The target is the protein component of ribonuclease P, the enzyme that trims precursor tRNAs, from an unclassified Oleiphilus. The binder is a nanobody, numbered sequentially along its chain.

Target: MTETSDKTFPKSIRLLNAKDYSEVFSSVDIKISTQFFLCLARKRHDTNPRLGIIVAKKNVRLAVNRNRVKRLLRESFRHHKQDIPSYDIVLLAKHSSNQAEAEKISKELQYVWRKLKQKAKS

Starting nanobody: EVQLVESGGGLVQAGGSLRLSCAASGSTLSDNINRWYRQAPGKQRELVASILNKGSTDYVDSVKGRFTISRDNAENTLYLQMNSLKPEDTAVYYCWDLDLGPGIEDYWGQGTQVTVSS

Structure prediction before any mutation:
Amino acid sequence: MTETSDKTFPKSIRLLNAKDYSEVFSSVDIKISTQFFLCLARKRHDTNPRLGIIVAKKNVRLAVNRNRVKRLLRESFRHHKQDIPSYDIVLLAKHSSNQAEAEKISKELQYVWRKLKQKAKS
Amino acid sequence: EVQLVESGGGLVQAGGSLRLSCAASGSTLSDNINRWYRQAPGKQRELVASILNKGSTDYVDSVKGRFTISRDNAENTLYLQMNSLKPEDTAVYYCWDLDLGPGIEDYWGQGTQVTVSS
Repeated sequence: MTETSDKTFPKSIRLLNAKDYSEVFSSVDIKISTQFFLCLARKRHDTNPRLGIIVAKKNVRLAVNRNRVKRLLRESFRHHKQDIPSYDIVLLAKHSSNQAEAEKISKELQYVWRKLKQKAKS
Repeated sequence: EVQLVESGGGLVQAGGSLRLSCAASGSTLSDNINRWYRQAPGKQRELVASILNKGSTDYVDSVKGRFTISRDNAENTLYLQMNSLKPEDTAVYYCWDLDLGPGIEDYWGQGTQVTVSS
């Protein structure tokens, strides 16, 4: 059984270009730093959050590992989207994420989404 | 240690061109996010142009079509090509590097003066 539109990563929930990323970097409303990630978020005036992912080669050398981290991030965002407040979000992967277990990454991402929701209310 | 050394500023007549350079050491710019900022007298520092780690670029509206940000990987140098210069472009221009390495830290150059005479 395949989940099509509900579980996909459509353009409406992605940071698409350099401008989208630049706007987050220029005006960070919420910053969350964890073992594996730095999360930078800027409030938006639309209904859905959007995600941009940065996994730099100097932090995660092998392409297979970079793609793995990106996949885990997209999956977590997609599954928790309804609980994530309407922010433009950039997640930057730290070196420590390189070969981290998928379960640890998933738990930390759940923490990130919860913390973002908490900070968005204050 | 990361060092950013800017050059290429100066005095130019309106309508002219300048090319700013920012040579980096201790940081590999092609792996990072880089920007040019500027600060006019009595004004706050403002973003001019950005280039992402994968090469995508963005510009403030007032410089679109006139300015081009680029990097040379072999020379580890960030550039800003400035064409059709206006007196309003007069400012100190700063190079900025967000090093996406383990610490994820940003660095600034010392700035280079651009003066556009009418």

The target's site combines helical residues such as A18, S22 and F25, strand residues such as L38 and L92, and loops around K58 and K94. All structures and outcomes here are model predictions, plausible but untested. Each step changes the current lead, initially the starting nanobody, which has no reliable pose.

## Step 1: positions 52 and 100

Q: Is predicted binding enhanced by L to S at position 52 (CDR2) with L to Y at position 100 (CDR3)? Neither leucine has established contacts.

A: No, diminished. The variant also lacks a reliable pose, so contacts offer no explanation.

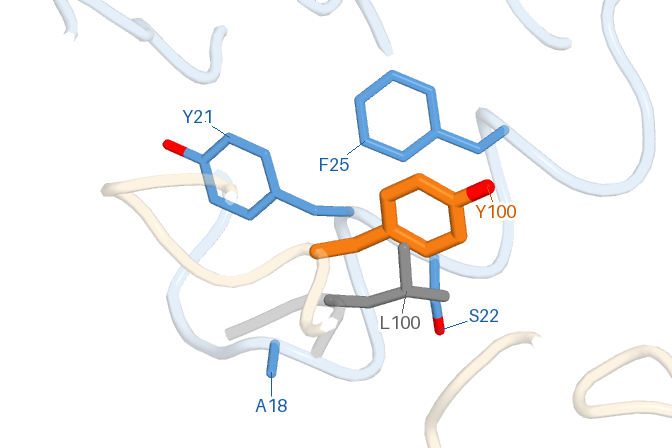
L to Y at position 100 near target Y21 and F25, with the old side chain overlaid in gray, the new in orange and target residues in blue. The close-ups each come from a single predicted structure, whose polar contacts are dashed; the discussion ignores those that don't recur across predictions.

## Step 2: positions 33 and 56

Q: Should I to L at position 33 (CDR1) with S to I at position 56 (CDR2) be considered a gain-of-binding variant? Neither has known partners.

A: No, it is predicted to lose binding. Its placement remains uncertain.

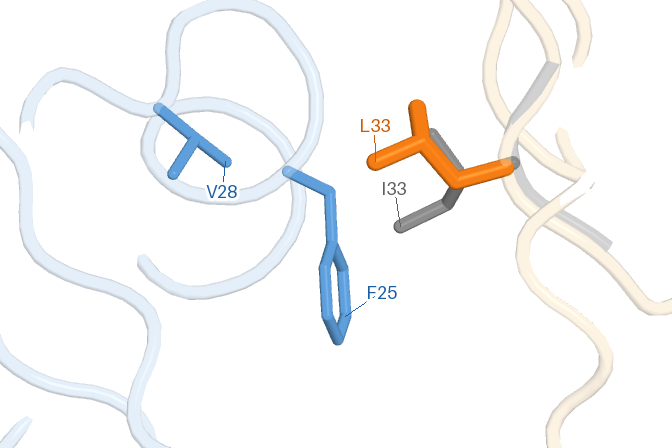
I to L at position 33, near target F25 and V28.

## Step 3: positions 35 and 57

Q: Is R to Y at position 35 (CDR1) with T to V at position 57 (CDR2) harmful or helpful? Both start without established contacts.

A: Neither, apparently, in the model. Y35 lies against target S22 and F25, while V57 finds no steady partner. The starting design stays.

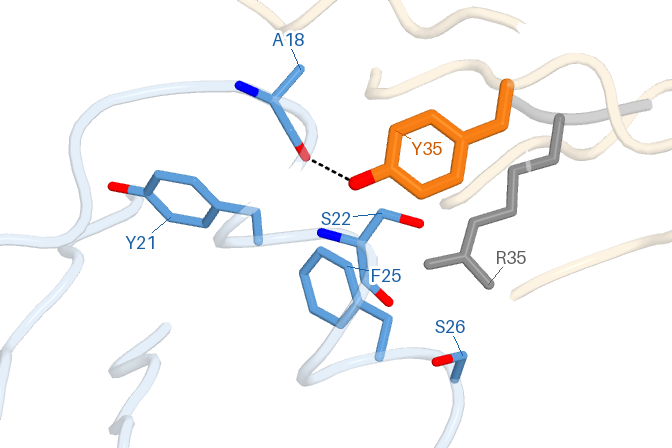
R to Y at position 35, near target S22 and F25.

## Step 4: positions 58 and 102

Q: Is predicted binding enhanced by D to N at position 58 (CDR2) with P to D at position 102 (CDR3)? Again, neither has known partners.

A: Yes, enhanced, and this becomes the current lead. N58 rests on target A18 and K19, and D102 grazes target N59 and H95. Removing proline may free CDR3 to settle, though either change could be responsible.

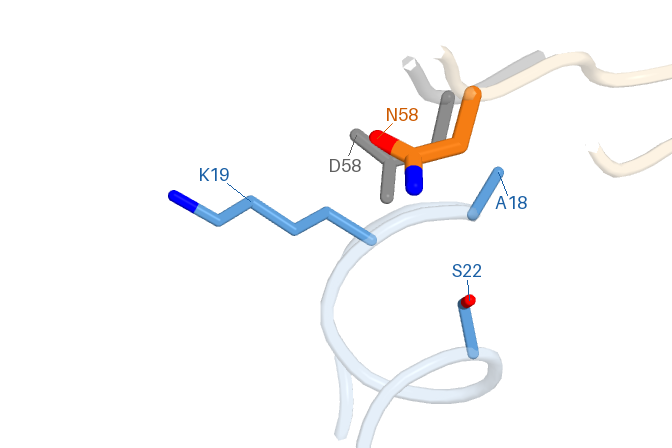
D to N at position 58, near target A18 and K19.

## Step 5: positions 58 and 98

Q: Should N to Y at position 58 with L to F at position 98 (CDR3) be considered a gain-of-binding variant? N58 touches target A18 and K19, and L98 touches target F25.

A: No, it is predicted to lose binding. Y58 keeps the same partners and F98 adds target L92, so the contacts leave the loss unexplained.

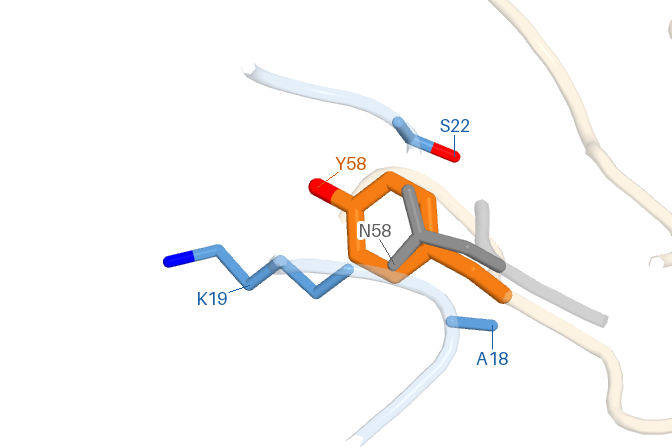
N to Y at position 58, near target A18, K19 and S22.

## Step 6: positions 53 and 99

Q: Is N to Y at position 53 (CDR2) with D to Q at position 99 (CDR3) harmful or helpful? N53 brushes target I54 and A56, while D99 forms a salt bridge with target K58.

A: Very harmful, apparently: the model loses its reliable pose. Neutral glutamine cannot form that salt bridge, and tyrosine may crowd the interface.

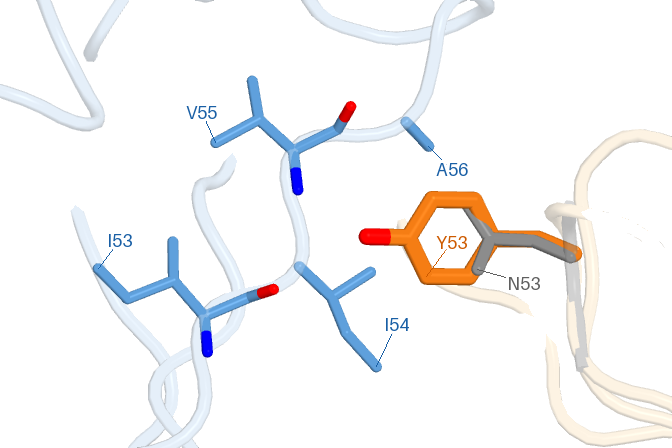
N to Y at position 53, overlaid on the earlier pose near target I54 and A56.

## Step 7: positions 53 and 54

Q: Is predicted binding enhanced by N to P at position 53 with K to D at position 54 (CDR2)? N53 skims target I54 and A56, and the binder's K54 sits near the like-charged target K70.

A: No, greatly diminished, with no dependable pose. Aspartate should relieve the repulsion, so suspicion falls on proline distorting CDR2.

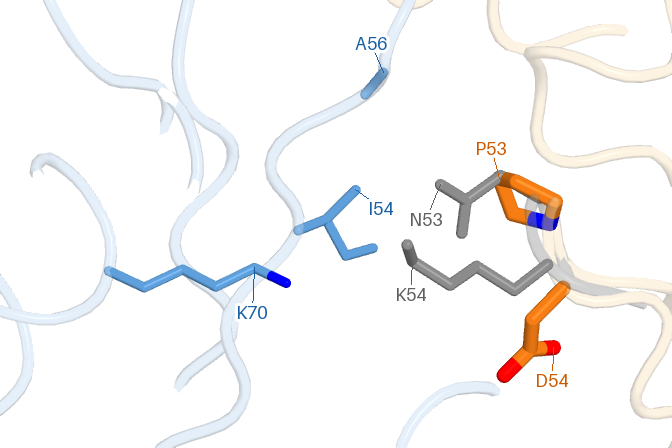
N to P at position 53 and K to D at position 54, near target I54, A56 and K70.

## Step 8: positions 53 and 104

Q: Should N to P at position 53 with I to F at position 104 (CDR3) be considered a gain-of-binding variant? N53 grazes target I54 and A56, and I104 lies on target L38 and L92.

A: No, it is predicted to lose binding heavily, and the pose dissolves. Each replacement of N53 accompanies such a collapse, suggesting that it supports the loop's shape.

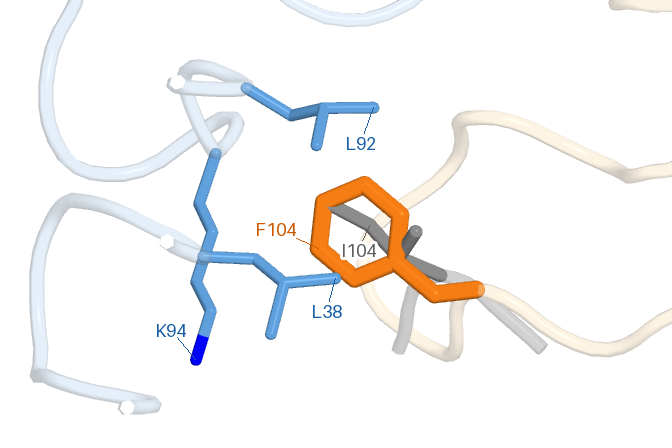
I to F at position 104, near target L38, L92 and K94.

## Step 9: positions 52 and 104

Q: Is L to V at position 52 with I to L at position 104 harmful or helpful? L52 nestles against target A18 and Y21, and I104 against target L38 and L92.

A: Very harmful, apparently, with no trustworthy pose predicted. Both changes preserve hydrophobicity, so shape probably matters at one position or both.

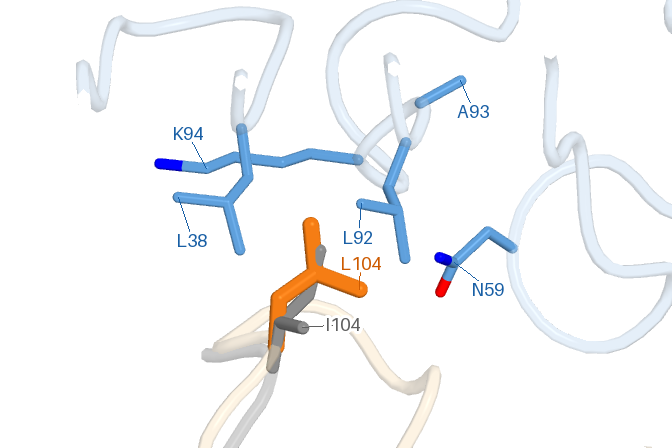
I to L at position 104, near target L38 and L92.

## Step 10: positions 58 and 106

Q: Is predicted binding enhanced by N to Y at position 58 with D to K at position 106 (CDR3)? N58 meets target A18 and K19, while D106 has no steady partner.

A: Yes, greatly enhanced, giving a new current lead. Y58 spans target A18, K19 and S22, plausibly covering more helix. K106 makes no lasting contact. Yet Y58 also appears in step 5's loss, so K106 may contribute indirectly.

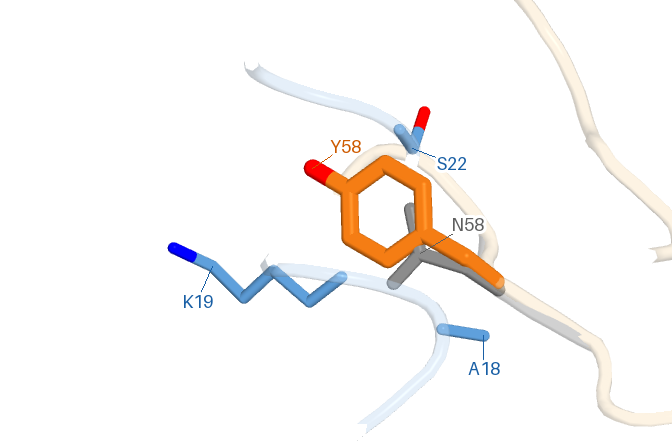
N to Y at position 58, near target A18, K19 and S22.

## Step 11: positions 52 and 100

Q: Should L to I at position 52 with L to S at position 100 be considered a gain-of-binding variant? L52 touches target A18 and Y21. L100 touches target A56, and its backbone hydrogen-bonds to target N59.

A: No, it is predicted to lose binding severely, along with its pose. Serine gives up hydrophobic surface, and isoleucine may fit the helix less well than leucine.

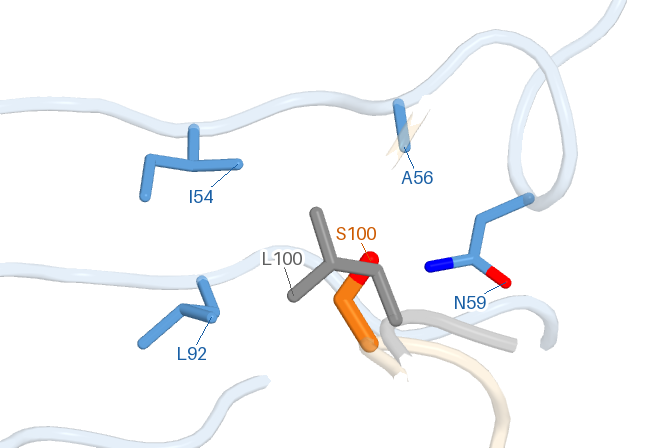
L to S at position 100, near target A56 and N59.

## Step 12: positions 58 and 98

Q: Is Y to F at position 58 with L to F at position 98 harmful or helpful? Y58 covers target A18, K19 and S22, and L98 meets target F25.

A: Very harmful, apparently, in the model. F58 loses target S22, and F98 reaches only F25. Binder D102 gains a hydrogen bond to target H95, but T28 and D31 lose hydrogen bonds to the target's K57–K58 loop. The tyrosine hydroxyl may help seat the binder.

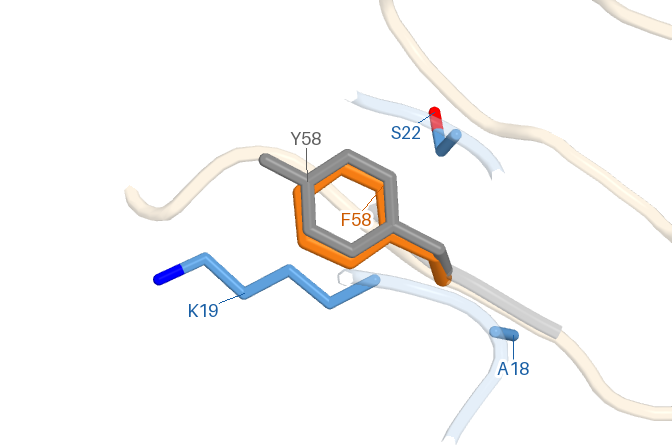
Y to F at position 58, near target A18, K19 and S22.

## Step 13: positions 98 and 104

Q: Is predicted binding enhanced by L to F at position 98 with I to F at position 104? L98 touches target F25, and I104 touches target L38 and L92.

A: Yes, enhanced, and this becomes the current lead. F98 adds target L92, and F104 adds target K94. Binder D102 now lies against target K94 and H95, hydrogen-bonding to the latter's backbone, though R35 stops touching target F25. The rings may fill this hydrophobic patch jointly, since each fares poorly in earlier pairings.

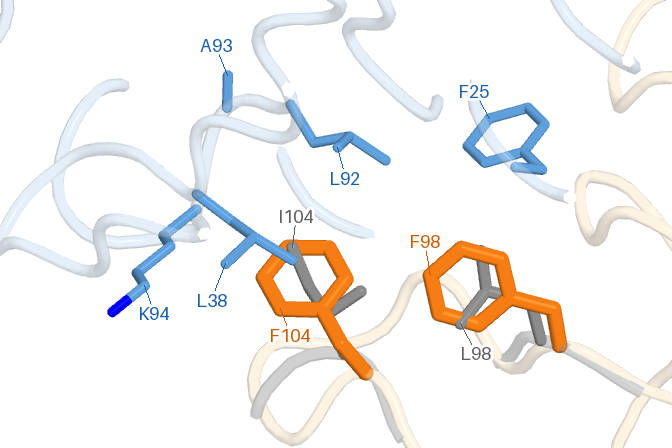
L to F at position 98 and I to F at position 104, near target F25, L38, L92 and K94.

## Step 14: positions 33 and 54

Q: Should I to F at position 33 with K to Y at position 54 be considered a gain-of-binding variant? I33 touches target F25, and binder K54 lies near target K70.

A: No, it is predicted to lose binding. F33 keeps F25, and Y54 removes the repulsion without finding a partner. Binder D31 loses its hold on target A56 and K57, perhaps because the larger ring displaces CDR1.

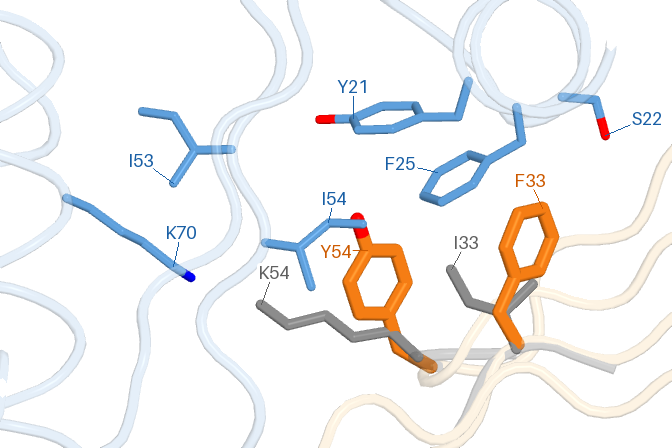
I to F at position 33 and K to Y at position 54, near target F25 and K70.

## Step 15: positions 102 and 104

Q: Is D to P at position 102 with F to Y at position 104 harmful or helpful? D102 engages target K94 and H95, and F104 covers target L38, L92 and K94.

A: Harmful, apparently, in the model. Y104 adds hydrogen bonds to target N59 and the A93 backbone, but P102 has no steady contact and F98 loses target L92. Those losses probably outweigh the gains.

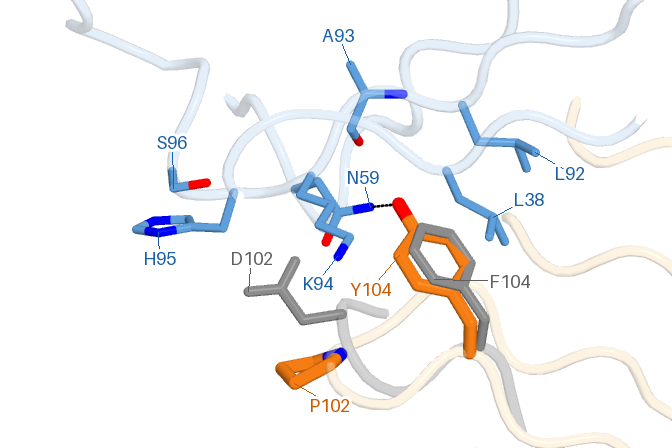
D to P at position 102 and F to Y at position 104, near target N59, A93, K94 and H95.

## Step 16: positions 50 and 104

Q: Is predicted binding enhanced by S to P at position 50 (CDR2) with F to M at position 104? S50 grazes target S22, and F104 covers target L38, L92 and K94.

A: No, essentially unaltered, so the current lead stays. M104 keeps those partners, P50 rests on target S22, and R35 regains target F25. However, F98 loses target L92, and D102 loses target K94 and its hydrogen bond to H95. These shifts may cancel.

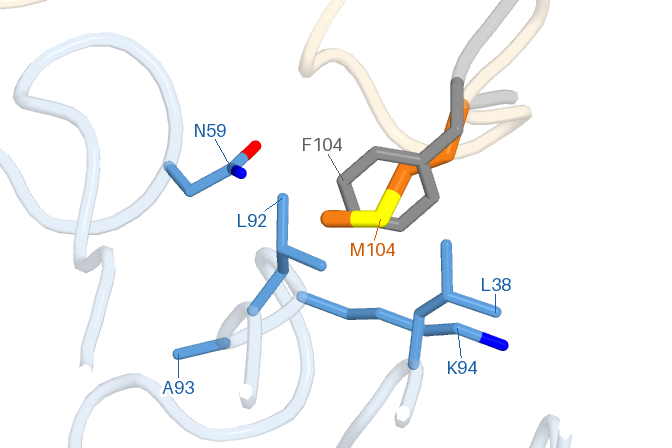
F to M at position 104, near target L38, L92 and K94.

## What this target wants

The best design comes from step 13. It carries Y58, F98, D102, F104 and K106, has a confidently modelled interface, and is predicted to bind far better than the start.

Final nanobody: EVQLVESGGGLVQAGGSLRLSCAASGSTLSDNINRWYRQAPGKQRELVASILNKGSTYYVDSVKGRFTISRDNAENTLYLQMNSLKPEDTAVYYCWDFDLGDGFEKYWGQGTQVTVSS

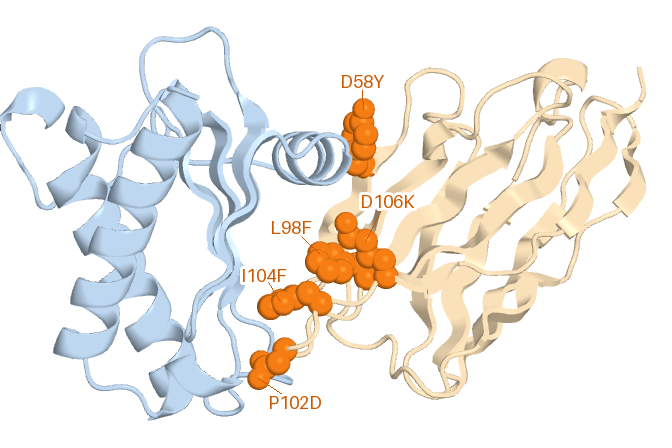
The final complex, with the target pale blue, the binder pale orange and changed side chains as orange spheres.

The predictions favor hydrophobic cover for target F25, L38 and L92, supplied by binder I33, F98 and F104, with methionine a possible alternative at 104. Along the target's A18–S26 helix, they favor leucine at 52 and tyrosine at 58, while binder R35 hydrogen-bonds to target S22 and S26.

The target's loops call mainly for polar partners. Binder T28, D31 and N32 hydrogen-bond to target K58, and D99 forms a salt bridge with it. Binder L100 meets target A56 and N59, and D102 engages target K94 and H95. K106 belongs to the favored combination, without an evident contact role.

Because changes come in pairs, individual credit remains uncertain. Still, the predictions argue against replacing binder L52, N53, D99 or L100, removing the hydroxyl at 58, or restoring proline at 102. Even the like-charge pairing of binder K54 with target K70 survives, as neither variant that removes it improves predicted binding.